Side-chain requirements of a minibinder against a winged helix-turn-helix regulator

A site made of both helices and a β-strand poses two chemical problems at once. The helices present nonpolar side chains, interspersed with charged ones, which a binder must cover without stranding a polar group. The strand presents backbone amides and carbonyls, which need hydrogen-bond partners in the right register. The target here, a winged helix-turn-helix transcriptional regulator from Actinomycetes (possibly a single domain of it), offers such a site to an 83-residue minibinder. All structures and outcomes are computed by comparing predicted interfaces, and none is measured.

Target sequence: MLNETLRRLEYHGLVARTVYAESPPRVEYALTGLGRSLLGPIESFGLWAEQHGDAVLAAQAAHEERYG

Starting binder: SKAEEAARIAARLRRYDAASDVPMDEAKRRNADTDLVAGFLLIGRLIAGNGRLPIDGNRVIFDPRRGIITVTPLTPEELAALQ

In the starting model, the binder's second helix lies against the target's helices, and its third strand pairs with the target strand running through Val27, Tyr29 and Leu31. Every replacement is made in the binder, and each variant is compared with the parent sequence, meaning the best design up to that point.

1. R30S ranks about level with the parent sequence. Arg30, in the binder's first helix, has no stable contact with the target, and the much shorter serine only grazes target Arg8. The binder shifts its position without a net benefit, and the replacement is not kept.

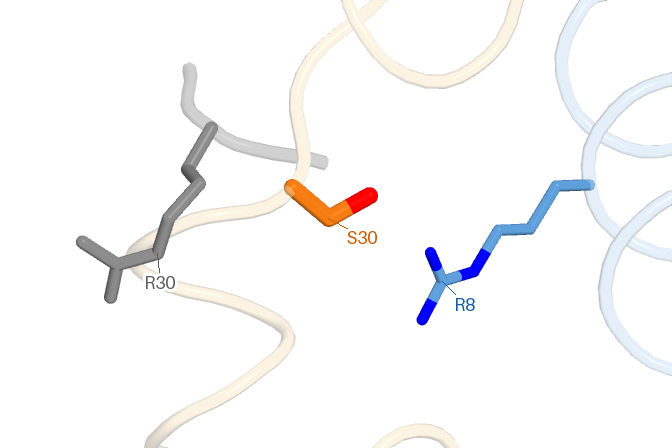
R30S near target Arg8, with the old side chain in gray, the new one in orange and target residues in blue. Throughout, dashed lines are the polar contacts of just the one model drawn; some don't hold up in repeat predictions, and the text doesn't count them.

2. With I43L, predicted binding is essentially unchanged. Ile43, in the binder's second helix, rests on target Ile42. Leucine keeps that contact and adds target Leu38, while binder Ile47 also comes to meet target Ile42. The two aliphatic isomers seem to serve this nonpolar patch equally well, and isoleucine stays.

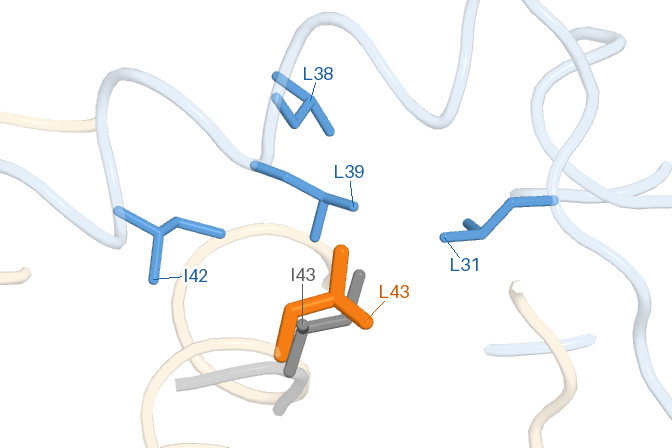
I43L with target Leu31, Leu38, Leu39 and Ile42.

3. I43F ranks worse. The ring still lies on target Ile42 and extends to target Leu9, and binder Phe40 gains a contact with target Leu38, so lost contact does not explain the result. Since leucine is tolerated here, the likely inference is that the space suits a medium aliphatic group better than a larger, rigid ring.

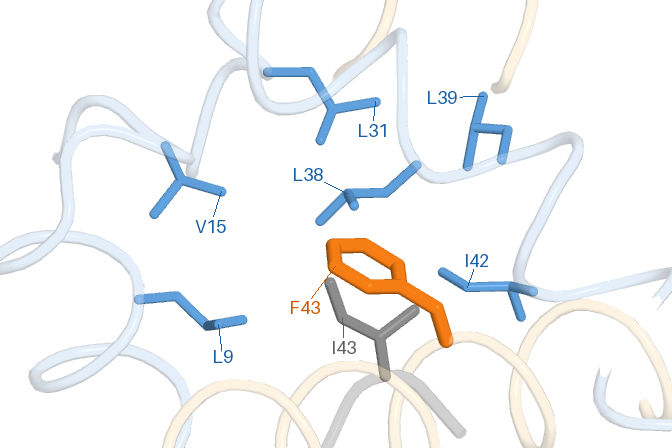
I43F with target Leu9, Val15, Leu31, Leu38, Leu39 and Ile42.

4. A38L leaves the modelled interface about as good as before. Ala38, in the binder's second helix, only brushes target Thr5, and leucine does no more. The added carbon apparently finds little to cover, and the parent sequence stands.

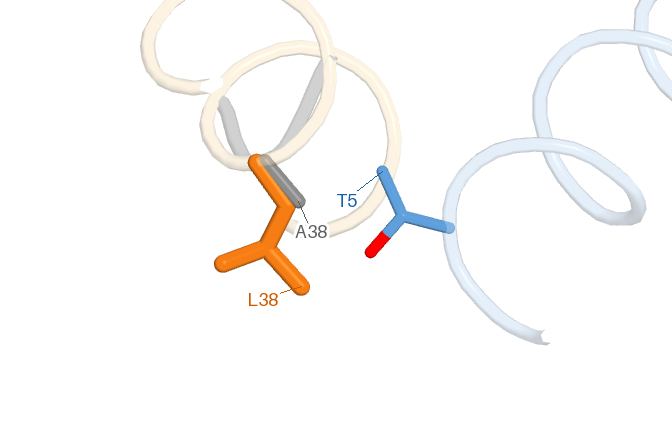
A38L beside target Thr5.

5. I68E is expected to reduce affinity. Ile68, on the binder's third strand, lies across target Glu28 and Ala30. Glutamate gives up this packing and brings a negative charge close to that of target Glu28. Both the lost nonpolar cover and the repulsion probably count against it.

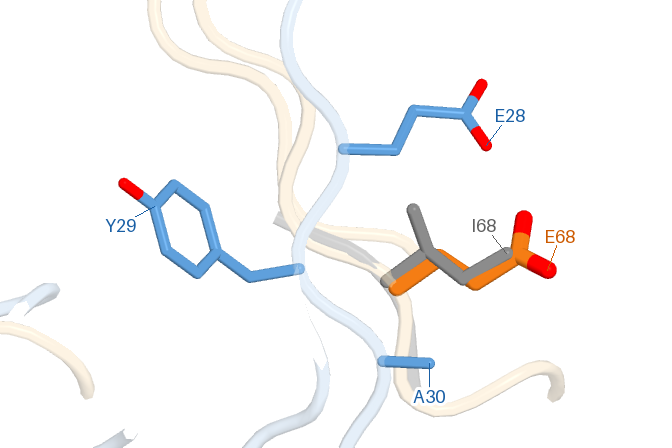
I68E opposite target Glu28, Tyr29 and Ala30.

6. On making L42I, the modelled interface deteriorates. Leu42, in the binder's second helix, fits against target Leu2, Thr5 and Leu6. Isoleucine retains the first two but misses Leu6, and binder Val60 loses touch with target Leu2. The isomers are equally large, so shape is the likely cause: branching nearer the backbone seems to fill this recess less well.

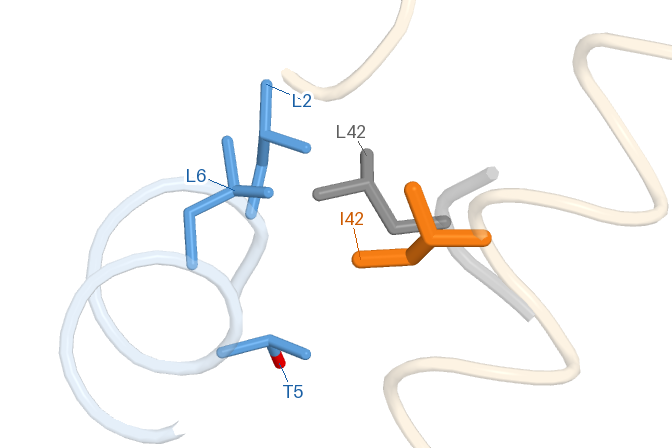
L42I with target Leu2, Thr5 and Leu6.

7. D56W ranks far worse. Asp56, in a binder loop, hydrogen-bonds to the backbone of target Leu2 and also rests against that residue. A carboxylate suits the exposed amides at the start of a helix, whereas a bulky indole cannot accept their hydrogen bonds. That loss may be the cause, but the variant yields no reliable model of the complex to show it.

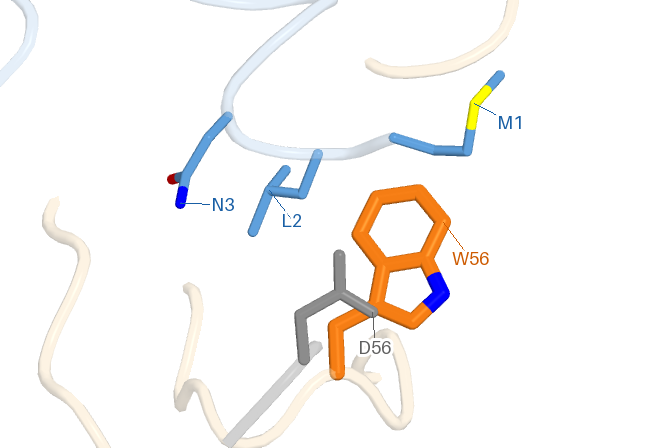
D56W with target Met1, Leu2 and Asn3.

8. V71N is expected to be a much weaker binder. Val71, on the binder's third strand, pairs its backbone with target Val27 and lays its side chain on target Tyr29. With asparagine, the binder can no longer be placed with confidence. A polar amide plausibly fails on two counts, covering the aromatic ring poorly and favoring a strand less than valine does.

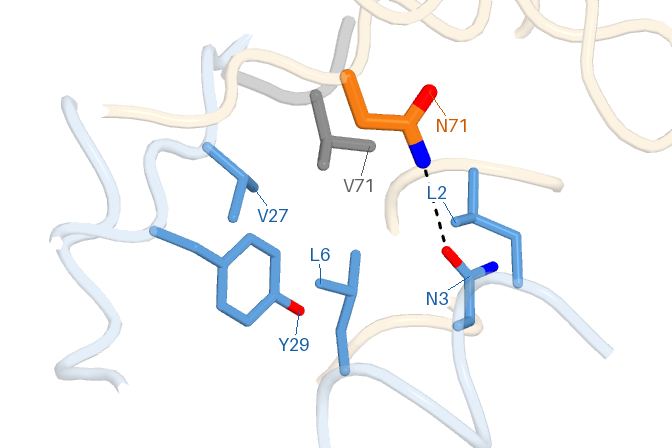
V71N with target Leu2, Asn3, Leu6, Val27 and Tyr29.

9. Predicted binding is weaker with N58R. Asn58, on the binder's second strand, touches target Leu2, as does the arginine, although the binder as a whole moves. A long, positively charged side chain may be awkward near the start of the target's helix, but the contacts do not settle the reason.

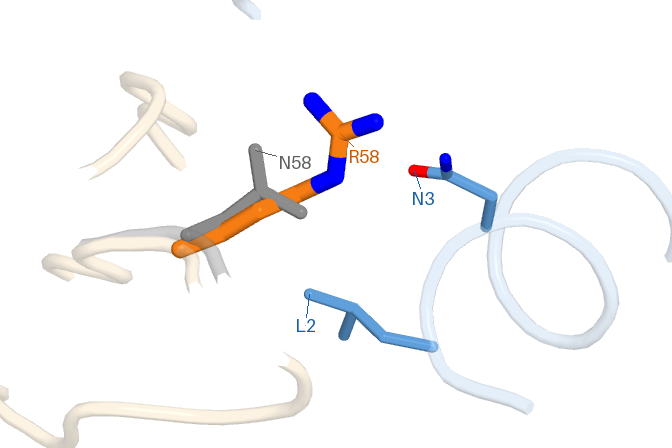
N58R with target Leu2 and Asn3.

10. A38T makes no appreciable difference to the ranking and is not retained. Threonine settles against target Thr5, which the binder's alanine hardly reaches. As leucine is also neutral here, this position appears to accept varied side chains while contributing little.

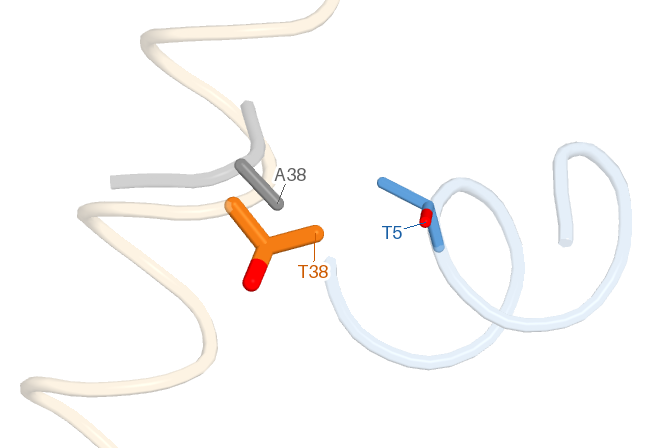
A38T beside target Thr5.

11. With S20A, the modelled interface improves. Ser20, in the binder's first helix, has no consistent contact with the target, while alanine lightly touches target Phe45. So faint a contact is unlikely to be the whole explanation. Alanine also favors helix formation and removes a hydroxyl from the neighborhood of an aromatic ring, which may help this helix settle on the target. The variant becomes the parent sequence.

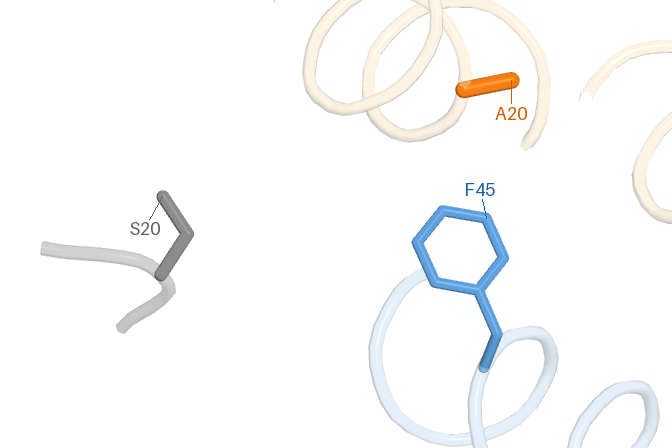
S20A near target Phe45, with the old binder laid onto the new pose.

12. L36N is expected to reduce affinity sharply. In the current parent sequence, Leu36 of the second helix only skims target His12 and Leu14. Asparagine packs and hydrogen-bonds with target His12, but the binder shifts. Binder Phe40 leaves target Pro41 and Phe45 for Leu14 and Leu38, and binder Leu42 loses target Thr5. The new hydrogen bond seems to come at the cost of the whole helix's seating.

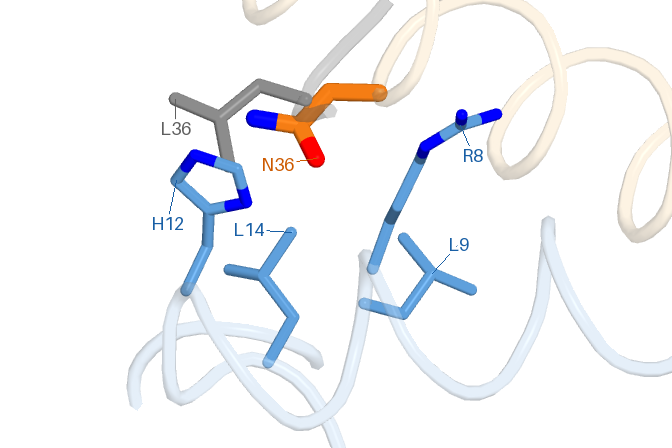
L36N with target Arg8, Leu9, His12 and Leu14.

13. R66Y ranks worse. Arg66, in the loop before the binder's third strand, hydrogen-bonds through its backbone to target Arg36, and tyrosine preserves the bond. The binder moves somewhat, and its Leu36 rests more firmly on target Leu14. These contacts offer no clear reason for the decline.

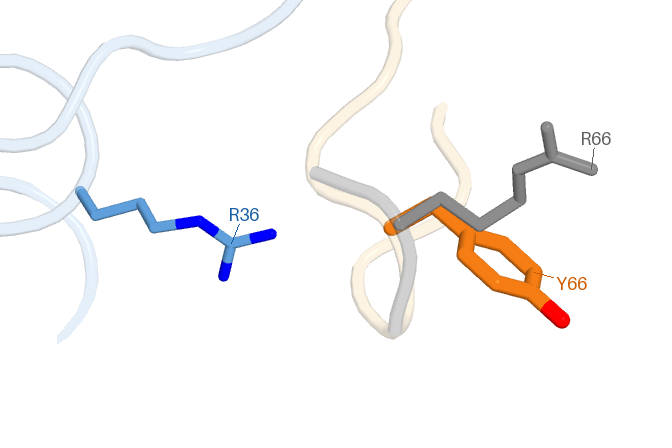
R66Y beside target Arg36.

14. Predicted binding is far weaker with F62S. Phe62, on the binder's second strand, covers target Leu31, and the serine variant gives no trustworthy binding arrangement. A small hydroxyl side chain cannot replace the ring's nonpolar surface, so the replacement probably leaves a cavity beside the paired strands and may loosen the binder's own fold.

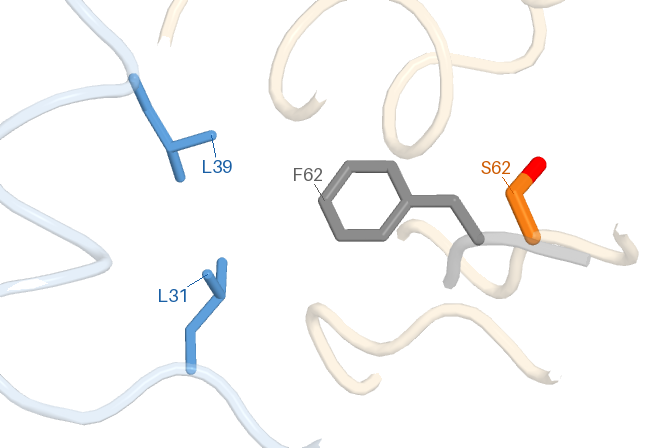
F62S with target Leu31 and Leu39, the variant laid onto the earlier design's pose.

15. G67I makes the modelled interface deteriorate greatly. Gly67 opens the binder's third strand and forms a backbone hydrogen bond with target Leu31. Isoleucine keeps the bond and adds packing on target Leu31, Arg36 and Leu39. However, binder Phe62 loses target Leu31, and binder Arg66 exchanges its backbone bond to target Arg36 for a salt bridge with target Glu28. The new side chain appears to displace its neighbors, suggesting that glycine is useful for the room it leaves.

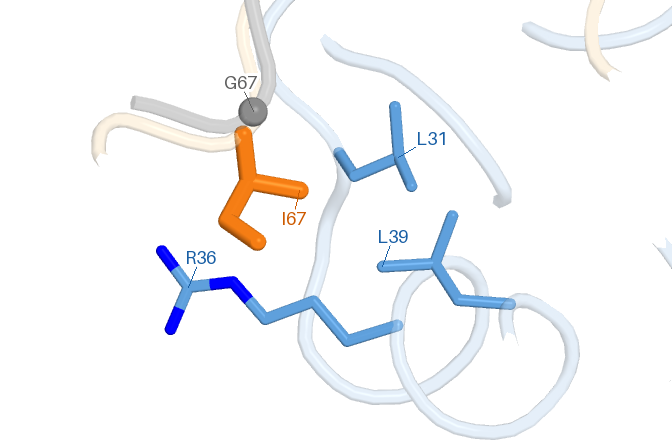
G67I with target Leu31, Arg36 and Leu39.

16. R30S, now made alongside Ala20, is expected to enhance affinity. Neither arginine nor serine holds a steady contact with the target, but nearby binder Asp33 gains a hydrogen bond to target His12. The benefit is probably indirect, arising from how the following loop sits. The same replacement is neutral in the starting sequence, so its value appears to depend on S20A. It is carried forward.

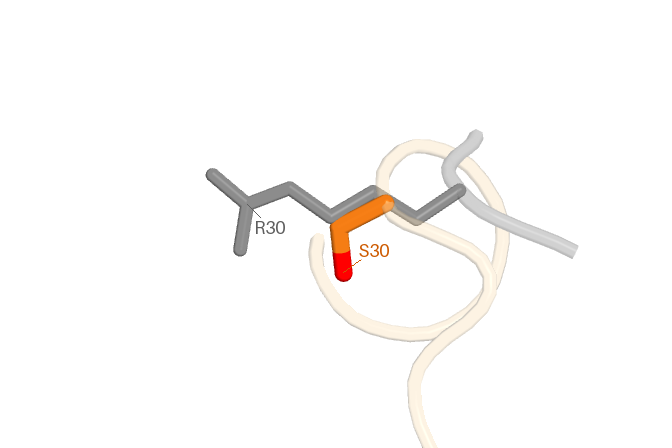
R30S, with no target residue close enough to be drawn.

17. N31G ranks better and joins the parent sequence. This loop position, just after the binder's first helix, makes no lasting contact with the target as either residue, and the only other difference is that binder Pro73 stops touching target Pro25. The contacts therefore do not explain the gain. Glycine permits backbone angles that are costly for other residues and may ease the turn between the helices.

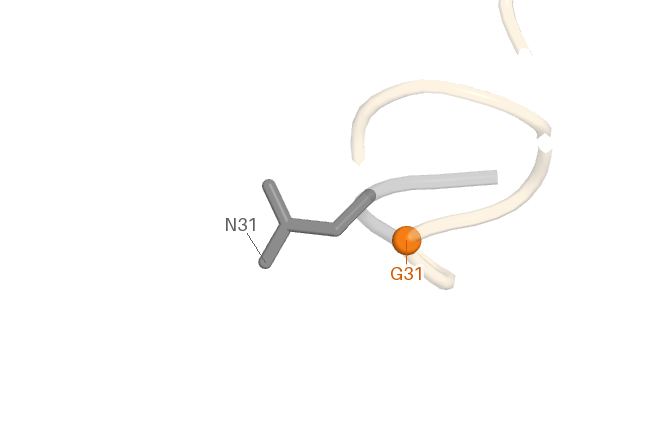
N31G, with no target residue close enough to be drawn.

18. F40Q is expected to bind about as well as the parent sequence, and is not adopted. Phe40, in the binder's second helix, spans target Pro41, Ile42 and Phe45, whereas glutamine lies against target Leu38 and Ile42. Its methylene groups may supply enough packing, so in this background an aromatic ring seems dispensable.

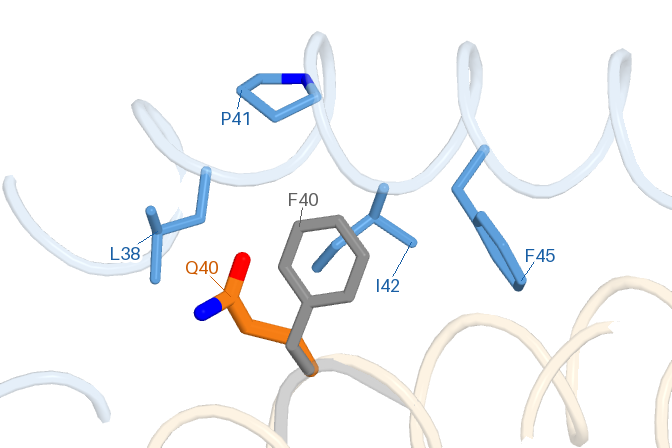
F40Q with target Leu38, Pro41, Ile42 and Phe45.

The best design overall is S20A/R30S/N31G, which ranks far better than the starting sequence and has a confidently predicted interface.

Final binder: SKAEEAARIAARLRRYDAAADVPMDEAKRSGADTDLVAGFLLIGRLIAGNGRLPIDGNRVIFDPRRGIITVTPLTPEELAALQ

Its first helix makes contacts that the starting model lacks. Binder Tyr16 and Pro23 lie on target Phe45, Ala19 on target Trp48 and Ala49, and Ala18 on target Val56 and Leu57. Binder Arg15 forms a salt bridge with target Glu50, and binder Asp21 hydrogen-bonds to target Gln60. None of these binder positions is varied, so their individual worth is unknown.

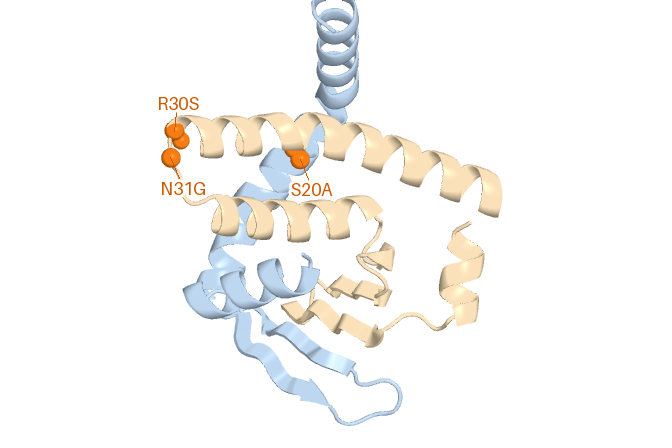
The final complex, with the target in pale blue, the binder in pale orange and side chains that differ from the start as orange spheres.

For this target, the predictions favor a binder strand paired with target Val27, Tyr29 and Leu31 and backed by nonpolar side chains: binder Val71 on target Tyr29, Ile68 over target Glu28 and Ala30, and Phe62 on target Leu31, with Gly67 leaving room. Around target Leu2, they favor binder Leu42 over its isomer, the hydrogen-bond acceptor Asp56, and the compact Asn58. The binder's second helix does best with leucine rather than asparagine at 36 and a medium aliphatic residue at 43, while positions 38 and 40 tolerate the alternatives tried. Binder Arg66 is preferred to tyrosine for reasons that remain unclear.

The predicted gains come from smaller residues at binder positions 20, 30 and 31, which touch the target little or not at all and probably act by positioning the first helix and its loop. The changes to avoid are a negative charge facing target Glu28, polar residues at binder positions 36, 62 and 71, and added bulk at 43, 56, 58 and 67. A new contact is of little use in these models when it displaces the packing around it.